The target is a thioesterase from Cyclobacterium, and the binder is a nanobody (VHH). The site spans several strands, their neighboring loops and one helix.

Target sequence: MNKNQQRFINYMSRFVTYTWYMLGNLPSVVFWGVRIKKINMDSCQTTIPYNWRTKNPFKSIYFATLCGGAELASGSLCLLHLTGSEKFSMLVVDLNAQFVKKADAEITMQCEDGHLIQQTLSGLAQPGDTSTLKTTIIGHNPNNEIVAKFEVTWSFKRK

Starting nanobody: QVQLVESGGGVVQPGRSLRLSCAASGFTISSYRMGWYRQAPGKQRELVAYIYSLADVARYADSVKGRFTISRDNSKNTMYLQMNSLKPEDTAVYYCARLESFYDDYEYWGQGTQVTVSS

The two are predicted to dock like this:
Amino acid sequence: MNKNQQRFINYMSRFVTYTWYMLGNLPSVVFWGVRIKKINMDSCQTTIPYNWRTKNPFKSIYFATLCGGAELASGSLCLLHLTGSEKFSMLVVDLNAQFVKKADAEITMQCEDGHLIQQTLSGLAQPGDTSTLKTTIIGHNPNNEIVAKFEVTWSFKRK
Amino acid sequence: QVQLVESGGGVVQPGRSLRLSCAASGFTISSYRMGWYRQAPGKQRELVAYIYSLADVARYADSVKGRFTISRDNSKNTMYLQMNSLKPEDTAVYYCARLESFYDDYEYWGQGTQVTVSS
């Protein structure tokens, strides 16, 4: 882990610096109150509160907010691995969602694909090389019951 | 106190199967992200497969998808790697690991078991 990756973790883990960054770059997550709960090289957790900003008409979390929290968990972990000496770009190319249980409480989204991300990026040896990676994100309620499973596919390109 | 002991390696012909076991002690295997890695001679250690810490969701390297299956038996505190349709390029020392998580910064590794696929 390099110095820039450590700074990324510190910046995104603190409420004030995260909020300042997201107001400028992804204000929807600030409005919803979606946060990065914890992030390291292996995993990322985001939280989605259940409140008037995230609810749907059926007393559960709006599906788009659930998708946003899941994508943020996967995307933040990918961005952390891209923070280094090599230049890469990334783009979401597919999202698949399975909603298993009603999400009527705070949801924690967890992506644990850090090693797989690292392995994929290390295979991009030359500028112009591309690869895709399907990441998996599992959403849990406060009782540790699975409420949703997401697959977010990223396309990476070495610049 | 944390111990991981691999077993089940050996010499097999191409196309055959092996099942590796990783017996864990000093912790509850279902609470942690667990994985298998391998290192072929002259190569860097690479990820083979892992299971998520909060679910029985398995993830695989592309080179082994459809051929290898990772699983765990919580009653025996043991993780398994079922390796089918083995190829000579699967020849390596296989390690089981308890991987770094939000709750524990340490990785723990077994001593490894040799798998050799040759005619």

Numbering runs sequentially along each chain, with no antibody scheme. The target's site includes acidic loop residues D42, E112 and D113, helix residues H115, L116 and Q119, and strand residues such as K38, Q45, Q110 and I138. All structures and binding outcomes here come from computation, not measurement. Each design adds one mutation to the parent sequence, the best one so far.

## Design 1: Y52R

Binder Y52, in CDR2, rests against target E112, T136 and I138, and hydrogen-bonds to D113 and the backbones of E112 and T136. Predicted binding verdict for Y52R: greatly worsened.

The variant has no reliable bound pose. Arginine could complement the nearby acids, but it probably cannot replace the combined packing and hydrogen bonding of tyrosine's ring and hydroxyl.

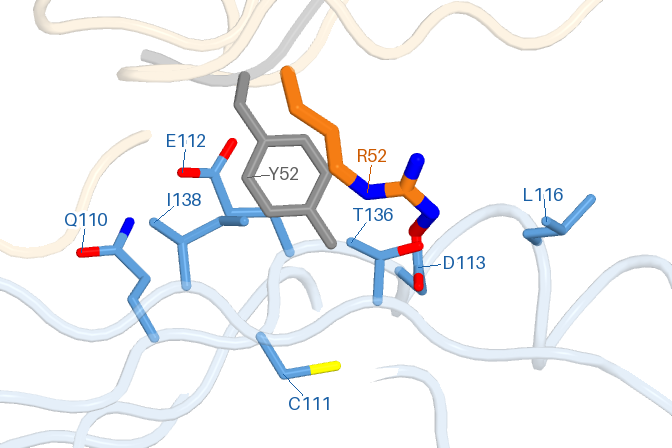
Y52R, with the old side chain in gray, the new one in orange, and target residues including E112, D113, T136 and I138 in blue. Here and below, any dashes link polar atoms that lie close in one sampled model; the text counts only contacts that most of the models share.

## Design 2: V57M

Binder V57, in CDR2, touches target I138. The entry for V57M shows a predicted effect that is strongly unfavorable for binding.

The complex cannot be modelled with confidence. Methionine is also hydrophobic, so the likely problem is its longer, more flexible shape.

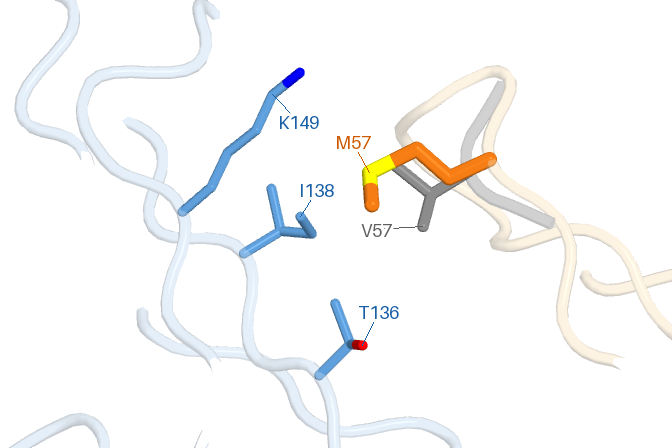
V57M beside target T136, I138 and K149.

## Design 3: R59Q

Binder R59, in CDR2, forms a salt bridge with target D113 and hydrogen bonds with T136 and the K134 backbone. Status of R59Q: predicted affinity sharply diminished versus the parent sequence.

No dependable pose emerges. Glutamine is neutral and shorter, so it cannot form the salt bridge and may not reach the strand backbone.

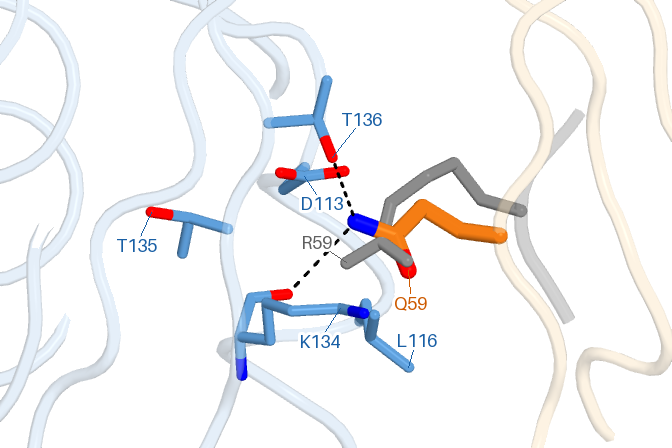
R59Q near target D113, K134 and T136.

## Design 4: R33G

Here R33G is examined, removing a CDR1 side chain that lies against target D42 and E112 and forms salt bridges with both. Predicted binding is greatly enhanced, and R33G enters the parent sequence.

G33 only grazes target E112. Binder Y50 moves its packing and hydrogen bond from target D113 to E112, binder Y52 gains packing against D113, and binder L47 loses contact with target H115. Arginine's bulk may have cost more than its salt bridges returned, with glycine letting the tyrosines settle around the acidic loop.

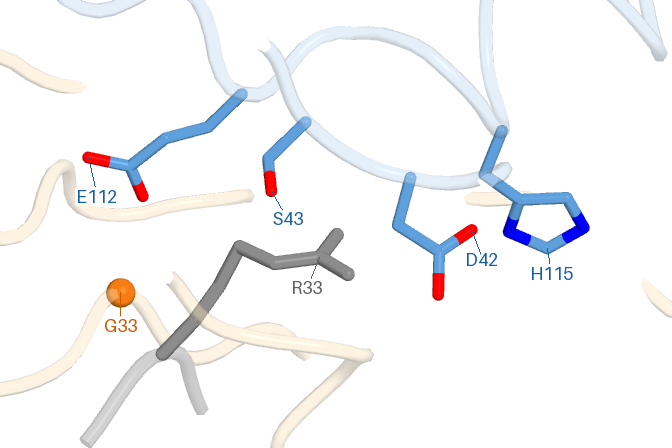
R33G with target D42, S43, E112 and H115.

## Design 5: L99R

Binder L99, in CDR3, sits against target D42 and H115. The computed binding verdict for L99R: worsened.

R99 gains a salt bridge with target D42 but loses H115. Binder L47 also loses its backbone hydrogen bond to target Q119, while binder F102 leaves target E112 and picks up K38. The new charge pair apparently does not repay a looser hold on the helix.

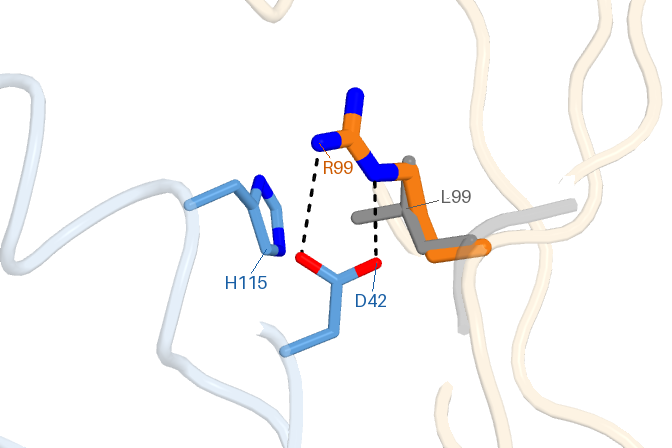
L99R beside target D42 and H115.

## Design 6: F102H

Binder F102, in CDR3, covers target S43, C44, Q45, Q110 and E112. For entry F102H, the expected effect is unfavorable for binding.

H102 touches target K38 and Q45 and hydrogen-bonds to Q45 and Q110. Elsewhere, binder Y52 loses target I138 and binder L54 gains target N144. Although this patch is polar, broad coverage by a phenyl ring seems worth more than the added hydrogen bonds.

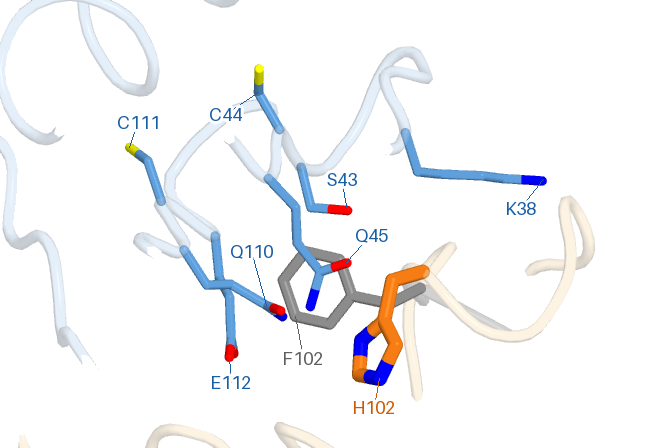
F102H among target K38, S43, Q45, Q110 and E112.

## Design 7: D105Q

Binder D105, in CDR3, makes a salt bridge with target K38 and a hydrogen bond with N40. Status of D105Q: modelled affinity falls below that of the parent sequence.

Q105 holds no lasting contact. Binder E100 and S101 lose hydrogen bonds to target M41 and N40, respectively, although binder E107 gains contacts with target D42 and H115. The aspartate probably anchors this stretch of CDR3.

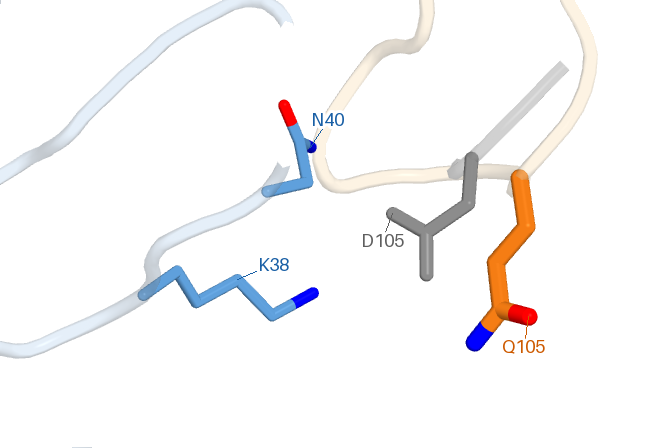
D105Q with target K38 and N40.

## Design 8: V57I

Here the mutation is V57I, at a valine that now contacts target I138 and K149. Binding is predicted to be enhanced, and V57I joins R33G in the parent sequence.

I57 touches the same two residues. Isoleucine keeps valine's beta branch and adds one carbon, which may fill the space better without the flexibility of methionine.

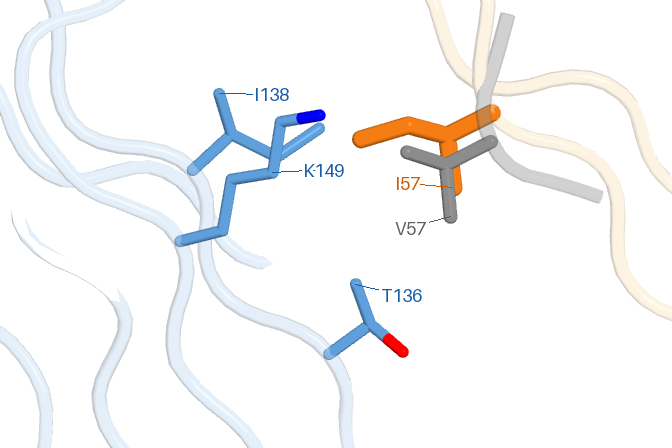
V57I beside target T136, I138 and K149.

## Design 9: D104S

Binder D104, in CDR3, only brushes target N40. Predicted binding verdict for D104S: steady. The parent sequence keeps D104.

S104 makes the same marginal contact, suggesting that the charge here contributes little.

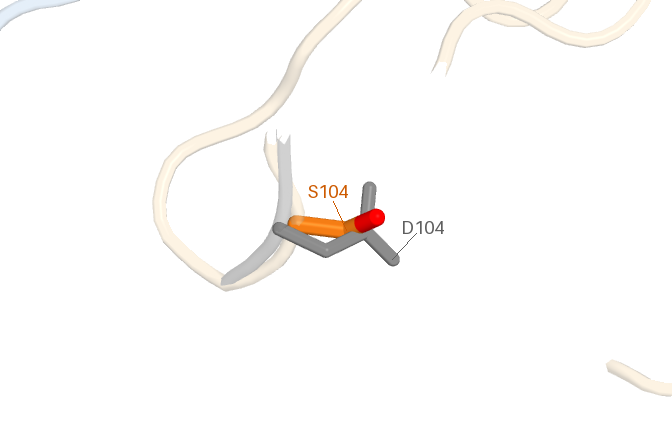
D104S, with no target residue near enough to draw.

## Design 10: G33I

Binder G33 has just a glancing contact with target E112. Entry G33I has a computed effect that is highly unfavorable for binding.

No trustworthy pose is found. Both charged arginine and hydrophobic isoleucine fare much worse than glycine, which points to a need for space, or perhaps for glycine's backbone freedom.

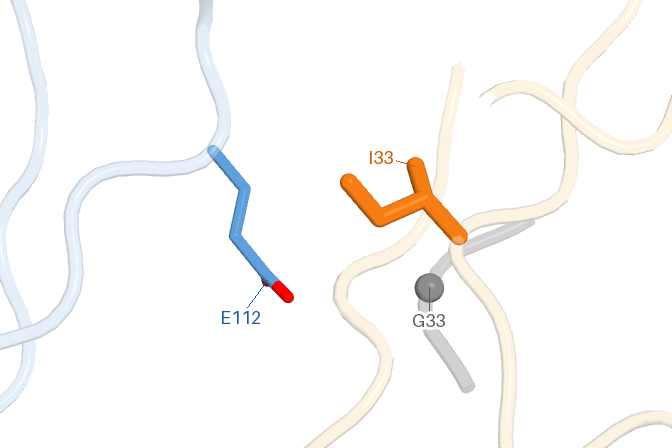
G33I next to target E112.

## Design 11: R59T

Binder R59 now pairs with target D113, leans on L116 and hydrogen-bonds to the K134 backbone. Status of R59T: predicted affinity diminished relative to the parent sequence.

T59 makes no persistent contact with the target. As with glutamine, the likely deficit is the loss of arginine's reach and positive charge.

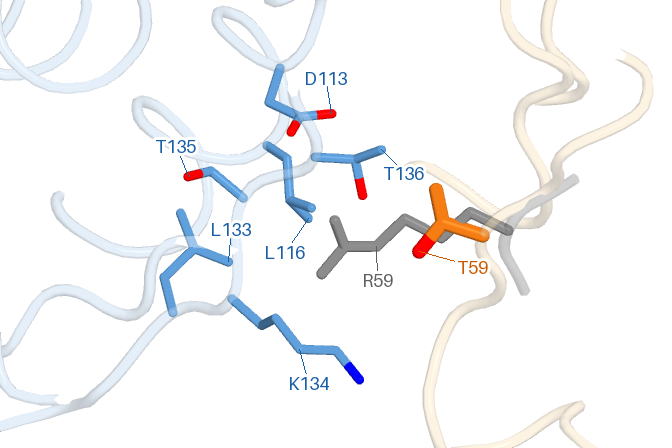
R59T near target D113, L116 and K134.

## Design 12: D104E

Here D104E is examined, lengthening a side chain that scarcely meets target N40. Predicted binding is essentially unaffected, and the parent sequence stays as it is.

E104 remains at the fringe of the interface. Together with the serine result, this suggests a tolerant position.

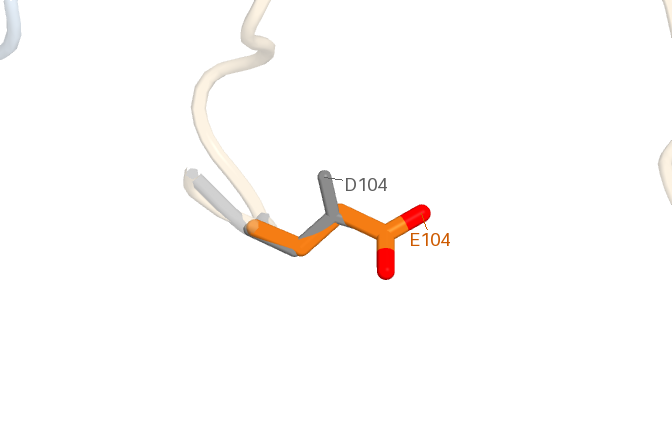
D104E, with no target residue within drawing distance.

## Design 13: E107K

Binder E107, in CDR3, lies close to the like-charged target D42. The modelled binding verdict for E107K: much worsened.

K107 forms a salt bridge with target D42 and a hydrogen bond with H115. However, binder Y50 switches its hydrogen bond from target E112 back to D113, and binder Y52 and L99 lose packing against target D113 and D42, respectively. The local contacts do not explain the drop; partial reversal of the arrangement that came with R33G may contribute.

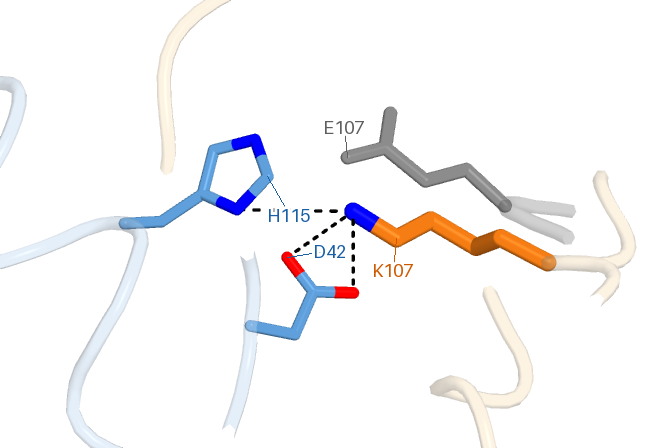
E107K with target D42 and H115.

## Design 14: L54N

Binder L54, in CDR2, nestles against target I138, H140 and I146. For entry L54N, the predicted effect on binding is strongly unfavorable.

The variant cannot be placed confidently on the target. Asparagine is close to leucine in size, but its polar amide is probably a poor match for this largely hydrophobic patch.

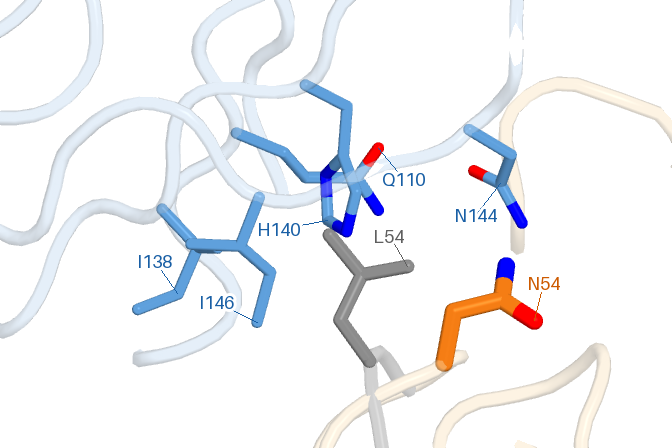
L54N among target I138, H140, N144 and I146.

## Design 15: Y50K

Binder Y50, in CDR2, lies against target E112 and hydrogen-bonds to it. Status of Y50K: computed affinity far below that of the parent sequence.

The bound pose is uncertain. As at binder position 52, a flexible positive side chain seems unable to stand in for tyrosine, even beside acidic residues.

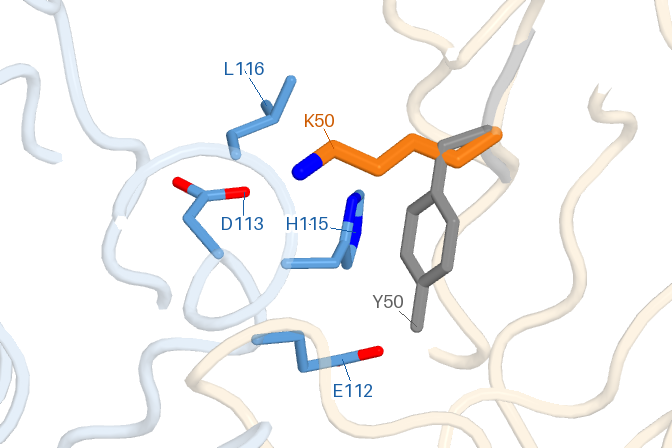
Y50K laid onto the earlier design's pose, with target E112, D113, H115 and L116.

## Design 16: E100R

Here E100R is examined in CDR3. Binder E100 touches target N40 and the like-charged D42, hydrogen-bonds to the M41 backbone, and bonds through its own backbone to D42. Predicted binding is enhanced, and E100R is carried into the parent sequence.

R100 keeps the backbone hydrogen bond, lies along target N40, M41 and D42, and forms a salt bridge with D42. The hydrogen bond to M41 is gone, but turning repulsion into attraction without disturbing neighboring contacts likely outweighs that loss.

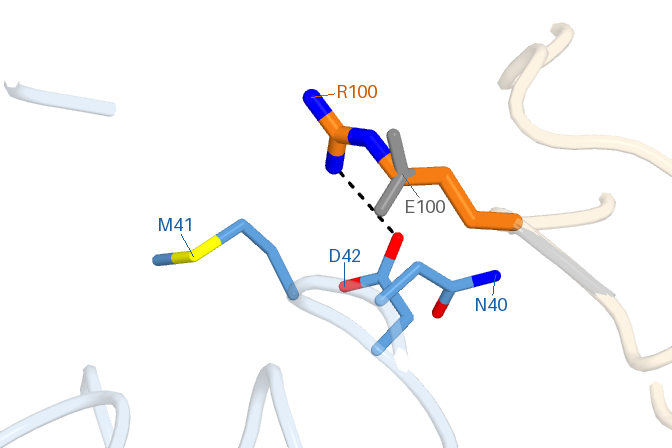
E100R beside target N40, M41 and D42.

## Design 17: F102T

Binder F102 now spans target S43, Q45, Q110 and E112. Predicted binding verdict for F102T: worsened.

T102 touches only target K38. Binder L54 loses target I138 and I146, binder L99 trades target H115 for E112, and binder Y37 gains a hydrogen bond to H115. As with histidine, a smaller, more polar residue seems unable to cover the patch, and distant contacts shift too.

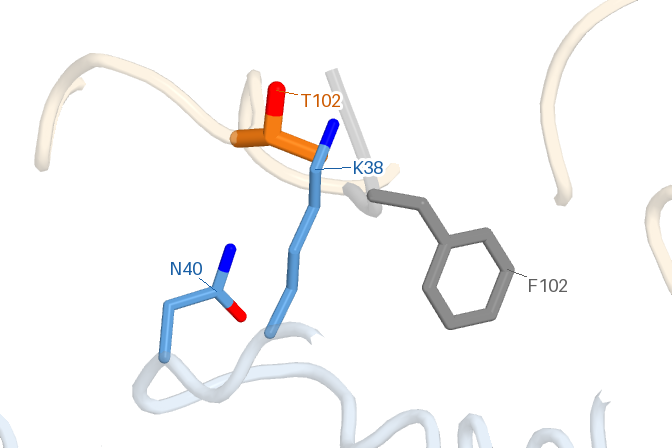
F102T with target K38 and N40, the old binder laid onto the new pose.

## The best design

The best design carries R33G, V57I and E100R. It is predicted to bind far better than the starting nanobody, and its interface is modelled with confidence.

Final sequence: QVQLVESGGGVVQPGRSLRLSCAASGFTISSYGMGWYRQAPGKQRELVAYIYSLADIARYADSVKGRFTISRDNSKNTMYLQMNSLKPEDTAVYYCARLRSFYDDYEYWGQGTQVTVSS

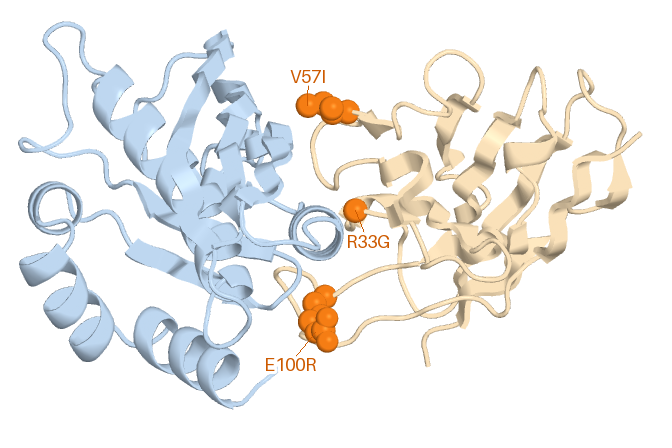
The whole final complex, with the target in pale blue, the binder in pale orange, and side chains that differ from the start as orange spheres.

## What this target wants

The predictions favor a CDR2 built around target E112 and D113: tyrosines at binder positions 50 and 52, with S53 adding hydrogen bonds, and a long, positive R59 reaching D113. The patch around target I138 prefers branched hydrophobic side chains, leucine at binder position 54 and isoleucine at 57. Framework Y37 and L47 meet the target helix, though neither they nor S53 are tested by mutation. In CDR1, glycine is the favored residue of those tried at position 33.

In CDR3, the predictions favor hydrophobic L99 against target H115, positive R100 at target D42, aromatic F102 across target Q45 and Q110, and acidic D105 at target K38. Binder position 104 accepts aspartate, serine or glutamate.

They disfavor bulk at binder position 33, methionine at 57, polar replacements at 54 and 102, and loss of charge at 59 or 105. They also argue against adding positive charge simply because the site is acidic. It is predicted to help at position 100, where the surrounding contacts survive, and to hurt at 50, 52, 99 and 107, even where a new salt bridge forms.